# Designing a nanobody against a DUF2116 Zn-ribbon protein

The target is a DUF2116 family Zn-ribbon domain-containing protein from a Bacteroidales bacterium.

Target sequence: MYKPINPEHQNSHCLECGEPIYGRADKKFCNSGCRNSFHAHLRSEGRQKKHITLNLLAANYGILENLLRIQKTSCPMDSLLDMGFRPEYVTHTAEKRGRHTEYRCFDIAYYISAAKIFNLHRV

Starting nanobody: QVQLQESGGGLVQPGGSLRLSCAASGDISDFLLLGWYRQSPGKQRELVATILDDGTTHHVYSVKGRFTISRENAKNAWYLQMNSLKPEDTGVYYCHALFEDDTESWGQGTQVTVSS

Modelled complex:
């Protein structure tokens, strides 16, 4: 009983609500409300993901900056993790020809061993 | 275990040069990073320069272009060439080694005094 009698309708589903669509063959949404909601969700998800990553990078930067302020150029990794440091969040990496990757959080560079960060400095 | 000893400090006039040496008591082939630090009166010990086991160097901004850290491949020693010395370079200079097992060694320090 819910199917329209329009002979040109392709049996497709709304991208937002998932309900069957009736009408033009190229119709992707039930109505303008579903279309607007769909695009608002996409924008909101993108902003949230961006903000989460930026906040984690900013938190890492604050931790590293405080270490430099007190003249520390190395720190045990377990101490960093206790401070909330997230080592997977970096702004840059650079492979050295030797055994090391240089990590960056904005203008702060450092290196990672199994047990600590080391050679912490501003670039 | 590994003991470090600095040498080459002394009194020098502004614009002069000094070369610091750090000698290690044992094999340092498992080092990760070698460095030089300094401590001025009333201040915390601060980094001056580092050299990684792959030869990558870093010098802090205040000494960049004037100081050069180096290492001789076949020796248990590394150096700090200090040129164009300024009064603010005055302090006790310490050598430092970080090893692959994350242990560290520090030297006893050598005095560098830059004054007329």
């Amino acid at each position: 009983m819910y199917k329209p009698i329009n002979p040109e309708h392709q049996n497709s589903h709304c991208l937002e609500c998932g309900e069957p669509i009736y009408g033009r063959a190229d119709k992707k949404f039930c109505n303008s409300g579903c279309r607007n909601s769909f695009h608002a969700h996409l924008r909101s998800e993108g902003r949230q993901k961006k903000h989460i990553t930026l906040n984690l990078l900013a938190a890492n930067y604050g931790i590293l900056e405080n270490l430099l302020r007190i003249q520390k150029t190395s720190c045990p990794m377990d101490s960093l993790l206790d401070m909330g440091f997230r080592p997977e969040y970096v702004t840059h990496t650079a492979e050295k020809r030797g055994r090391h990757t240089e990590y960056r959080c904005f203008d702060i560079a450092y290196y990672i061993s199994a047990a600590k960060i080391f050679n912490l400095h501003r670039v | 275990q590994v003991q470090l000893q600095e040498s080459g400090g002394g009194l020098v006039q502004p614009g002069g040069s000094l070369r610091l040496s750090c000698a290690a008591s044992g094999d340092i082939s498992d080092f990760l990073l070698l460095g030089w630090y300094r401590q001025s009166p009333g201040k915390q010990r601060e980094l001056v320069a580092t050299i990684l086991d792959d030869g990558t160097t870093h010098h802090v901004y205040s000494v960049k272009g004037r100081f050069t850290i180096s290492r001789e491949n076949a020796k248990n020693a590394w150096y700090l060439q200090m040129n164009s010395l300024k009064p603010e370079d005055t302090g006790v200079y310490y050598c430092h080694a970080l090893f692959e097992d994350d242990t560290e060694s520090w030297g006893q320090g050598t005095q560098v005094t830059v004054s007329s």

All structures and outcomes here are computed from models of the interface, not measured.

## L33V and L52Q

Binder L33 in CDR1 rests against target F118 and N119, and L52 in CDR2 against target H100 and Y111. What happens with a smaller valine and a polar glutamine?

Predicted binding is weaker, so the start remains the running best. V33 loses target F118, while Q52 trades target H100 for a hydrogen bond to N119. That bond may not repay the lost packing.

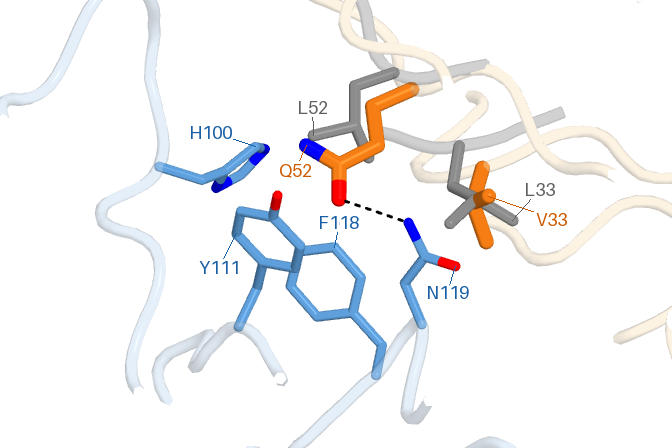
L52Q and L33V near target H100, Y111, F118 and N119, with old side chains gray, new ones orange and target residues blue. Each close-up shows one of several predicted models, with close polar atoms joined by dashes; the text follows the consensus of the predictions, so the two can differ.

## L33I and D102R

Binder D102 in CDR3 hydrogen-bonds to target S113 and K116. Can arginine replace it while L33, beside target F118, becomes isoleucine?

The pair is expected to hurt badly. No reliable binding arrangement emerges, though repulsion between arginine and target K116 is a plausible cause.

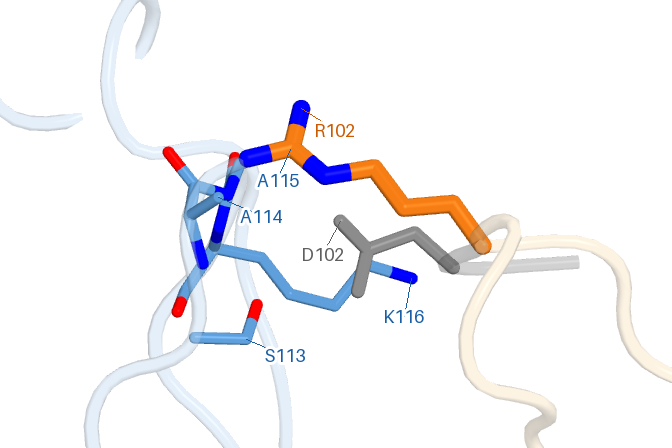
D102R, overlaid on the earlier pose, near target S113 and K116.

## L33S and D102N

What if those same contacts are offered a small serine at 33 and a neutral asparagine at 102?

This design is a poorer predicted binder. Its placement is uncertain, but serine may be too small to replace leucine's packing.

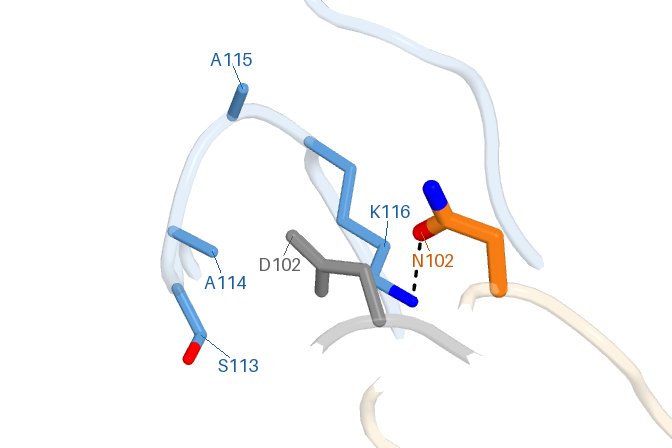
D102N beside target S113, A114, A115 and K116.

## E100S and D102T

Binder E100 forms a salt bridge with target R99, and D102 lies against target K116. How do small hydroxyl side chains fare instead?

They are computed to be very unfavorable, and the complex cannot be modelled confidently. Removing both acids probably reduces attraction to this basic patch.

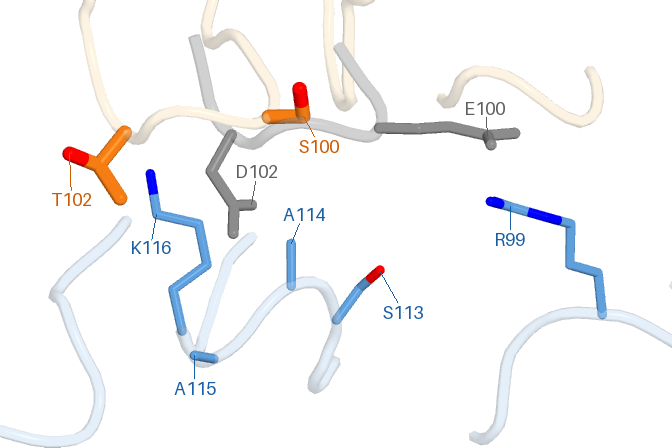
D102T and E100S near target R99, S113 and K116.

## L98D and E104D

In CDR3, binder L98 touches target K116 and F118, while E104 pairs with that lysine. What follows if both become aspartate?

Predicted binding is stronger, and this becomes the running best. D98 takes over the salt bridge to target K116, leaving D104 without a steady partner, and binder L52 gains packing against target F118 and N119. Position 98 may be the better place to meet the lysine's charge.

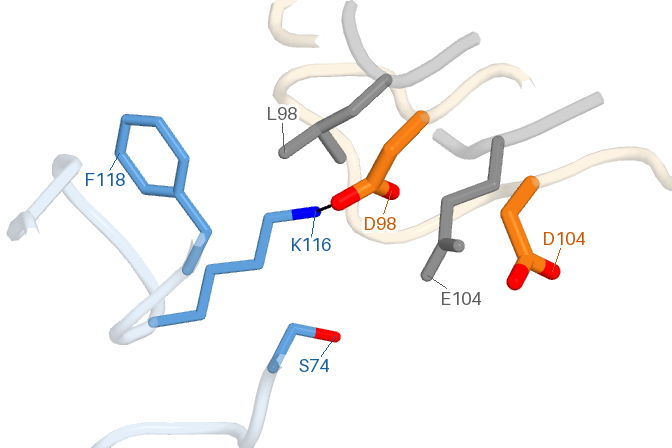
L98D and E104D with target S74, K116 and F118.

## G55Y and F99N

Binder G55 and F99 make backbone hydrogen bonds to target R97 and K116, respectively. Do their side chains matter?

Together these swaps are predicted to be very damaging, with no dependable pose. Tyrosine may strain a turn suited to glycine, or phenylalanine may have supported CDR3.

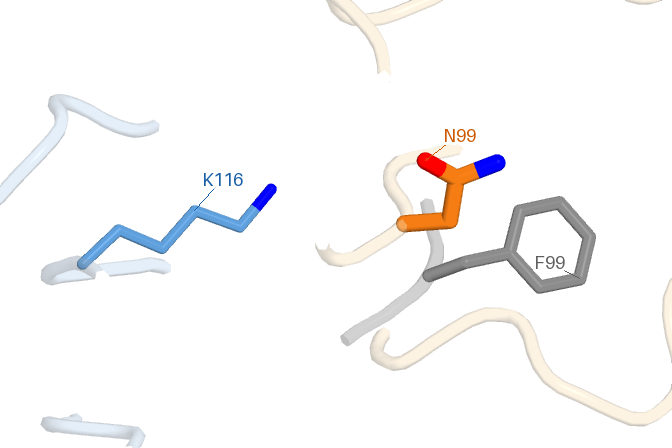
F99N beside target K116.

## H58E and D102N

Binder H58 in CDR2 hydrogen-bonds to target H121, and D102 now forms a salt bridge with target K116. What comes of adding one acid and removing another?

The combination is expected to help and is carried forward. E58 forms a salt bridge with target K96 and a hydrogen bond to Y111, which apparently outweigh the nearby negative charge of target E102. Binder N102 touches target P76.

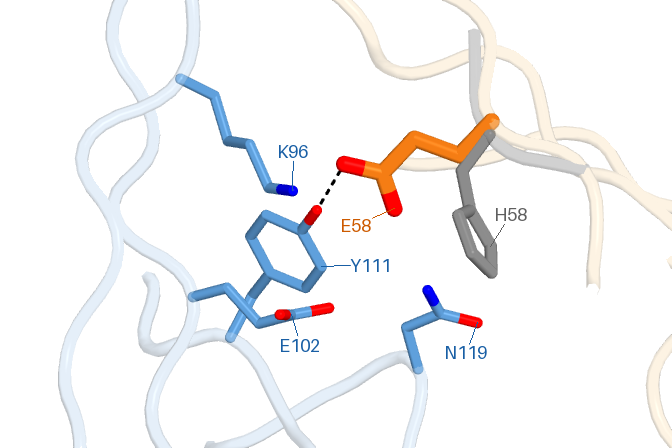
H58E near target K96, E102 and Y111, with the old binder overlaid on the new pose.

## T56N, F99N and N102H

Binder T56 touches target R97, F99 bonds to target K116, and N102 touches target P76. How do two asparagines and a histidine compare?

The result is a poorer predicted binder. N56 and H102 only graze the target, and binder D53 loses its salt bridge to target R99, possibly the main cost. N99 keeps the backbone bond, which needs no aromatic ring.

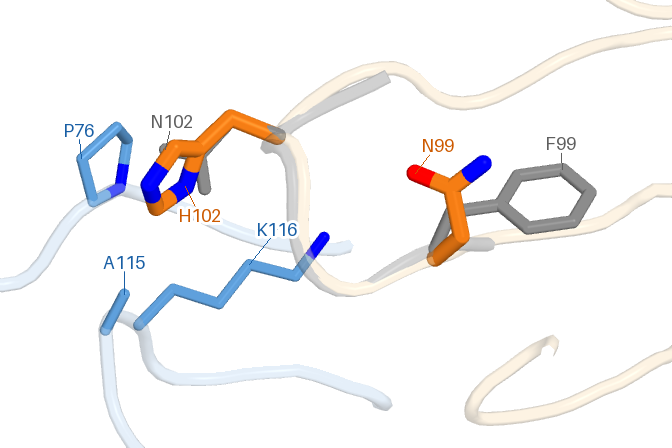
N102H and F99N near target P76, A115 and K116.

## L52I and D104A

Binder L52 sits against target H100 and Y111, while D104 just brushes target T73. What do a leucine isomer and an alanine change?

Predicted binding is much weaker. I52 keeps both partners, A104 has no steady contact, and binder E58 loses its hydrogen bond to target Y111. These modest differences do not explain so large a drop.

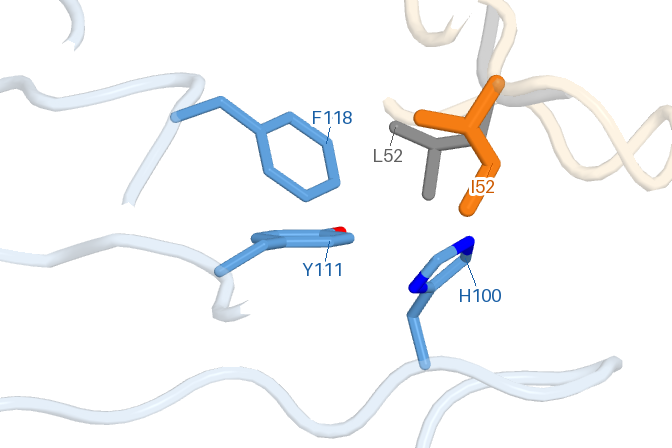
L52I among target H100, Y111 and F118.

## L32Y and D53K

Binder L32 contacts target S113 and F118, while D53 bonds to target R99 and H100. Is there room for a ring and a reversed charge?

The swaps are computed to be strongly unfavorable, leaving the binder's position unresolved. Lysine would probably repel target R99, and tyrosine may crowd its neighbors.

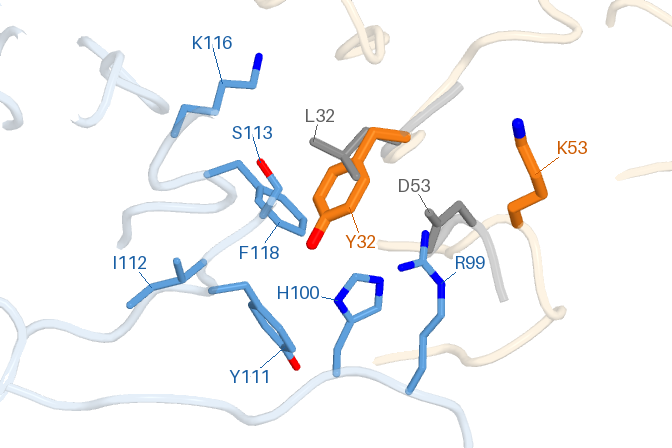
L32Y and D53K, overlaid on the earlier pose, near target R99, H100, S113 and F118.

## L32N and D98E

Binder D98 bonds to target S74 and K116. Can it lengthen to glutamate while L32, against target F118, turns polar?

This is expected to hurt greatly. With no trustworthy pose, lost nonpolar packing and an overlong acid are only possible explanations.

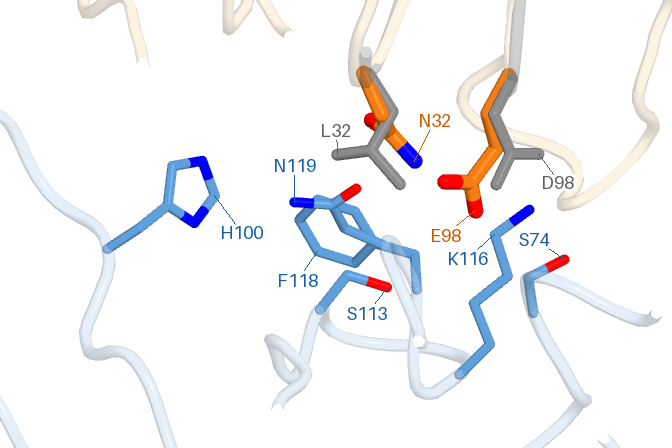
D98E and L32N, overlaid on the earlier pose, near target S74, K116 and F118.

## L52Y and D98I

What if tyrosine replaces binder L52 against target H100 and Y111, and isoleucine replaces the acid facing target K116?

The design is a far poorer predicted binder and finds no convincing fit. Isoleucine cannot form the salt bridge, and tyrosine may be too bulky.

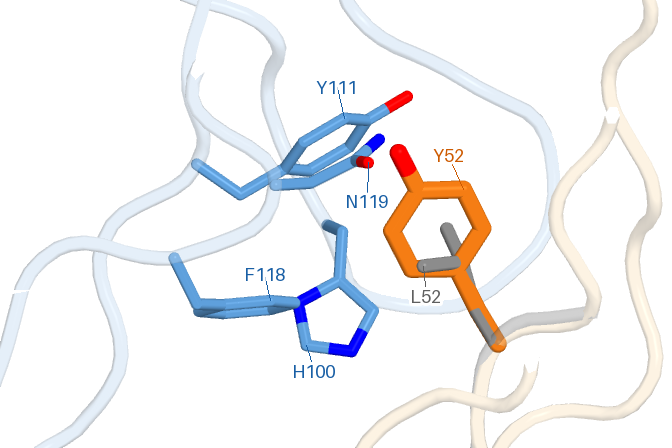
L52Y, overlaid on the earlier pose, near target H100, Y111 and F118.

## L33Y, T56M and F99Y

Binder L33 meets target F118 and N119, T56 meets target R97, and F99 bonds to target K116. What do larger side chains bring?

They are predicted to be highly damaging. Y33 adds a hydrogen bond to target T73, and Y99 keeps the backbone bond. M56 settles against target K96 and Y111, perhaps disturbing binder E58, which loses its bond to that tyrosine.

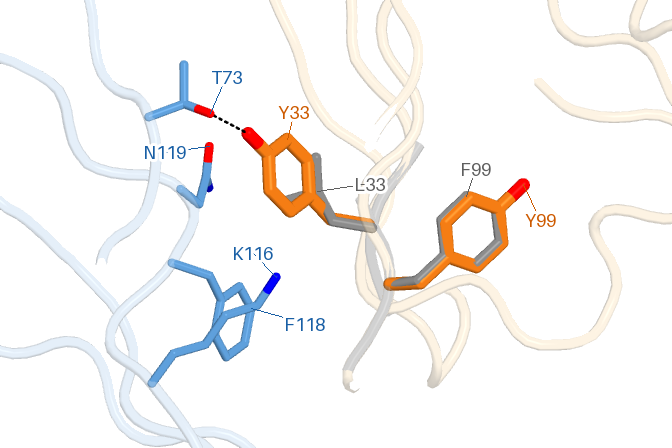
L33Y and F99Y with target T73, K116, F118 and N119.

## L33N, G55D and D101I

Binder G55 and D101 currently lack steady target contacts. What happens when they change along with L33, the neighbor of target F118 and N119?

The trio is predicted to be advantageous and becomes the running best. N33 still touches target F118 and now hydrogen-bonds to N119, while binder H96 gains a bond to target T73. The amide plausibly suits this partly polar spot, although D55 and I101, still without steady contacts, could contribute indirectly.

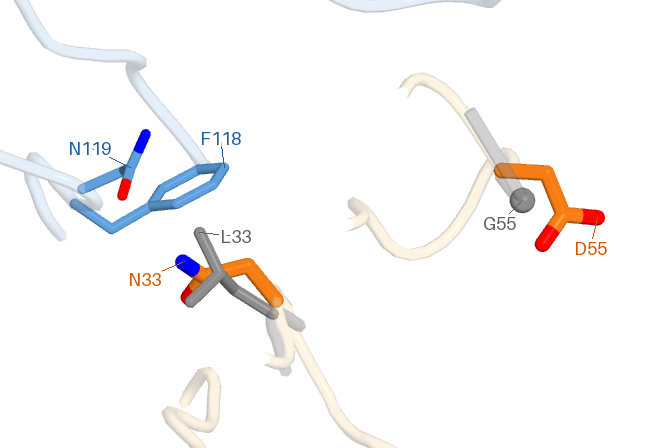
L33N and G55D with target F118 and N119.

## L32E and N102D

Binder L32 now lies against target S113, K116 and F118, and N102 grazes that lysine. How do two more acids fare here?

Predicted binding is far weaker. E32 gains a salt bridge to target K116, but D102 has no steady partner. Binder N33 loses its bond to target N119, and E100 its bonds to target S113 and A115, suggesting that the added charge disrupts the surrounding network.

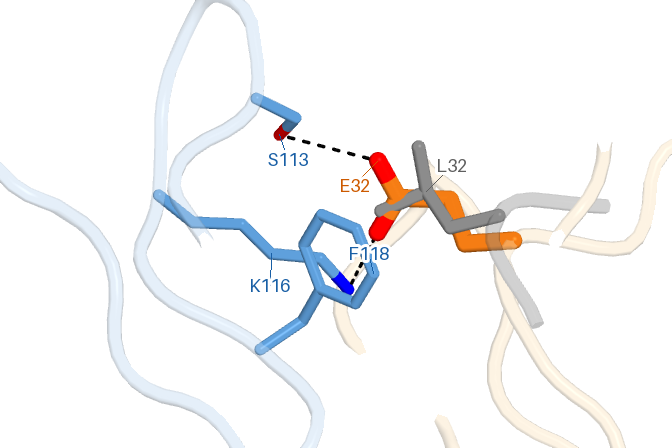
L32E beside target S113, K116 and F118.

## D53H and T56G

Binder D53 bonds to target R99 and H100, and T56 now rests on target K96. Can histidine and glycine stand in?

They are computed to be very unfavorable, and the binding arrangement is uncertain. Losing the acid likely breaks the salt bridge, while glycine may loosen CDR2.

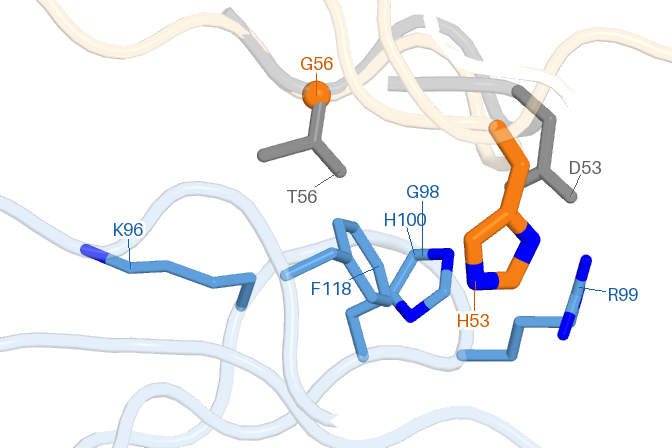
D53H and T56G, overlaid on the earlier pose, near target K96, R99 and H100.

## The swaps carried forward

The best design overall combines L33N, G55D, H58E, L98D, D101I, D102N and E104D. It is a far better predicted binder than the start, with a confidently modelled interface.

Final sequence: QVQLQESGGGLVQPGGSLRLSCAASGDISDFLNLGWYRQSPGKQRELVATILDDDTTEHVYSVKGRFTISRENAKNAWYLQMNSLKPEDTGVYYCHADFEINTDSWGQGTQVTVSS

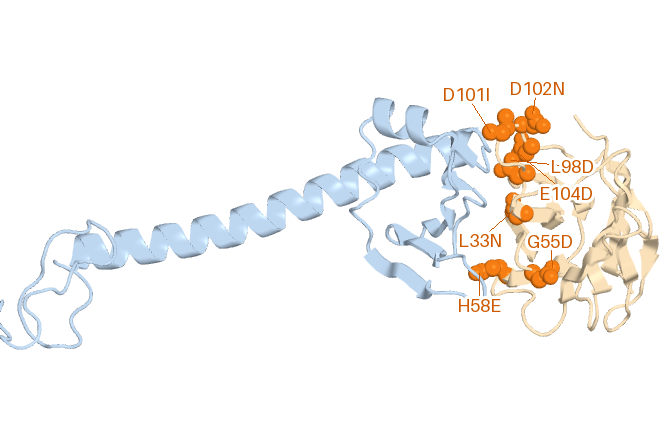
The final complex, with the target pale blue, the binder pale orange and changed side chains as orange spheres.

## What this target wants

The predictions favor well-placed acids: binder D53 facing target R99, E58 facing target K96 and Y111, and D98 facing target K116 and S74. They also favor leucines at binder positions 32 and 52 against the surface around target F118, an asparagine at 33 that bonds to target N119, and binder E100 bonding to target S113 and A115.

Designs fare worse when they replace those leucines, remove the acid at 53, alter D98 or introduce tyrosines into the loops. An extra salt bridge is not favored when neighboring hydrogen bonds are lost with it. Because every design changes several residues together, each single-position preference remains an inference.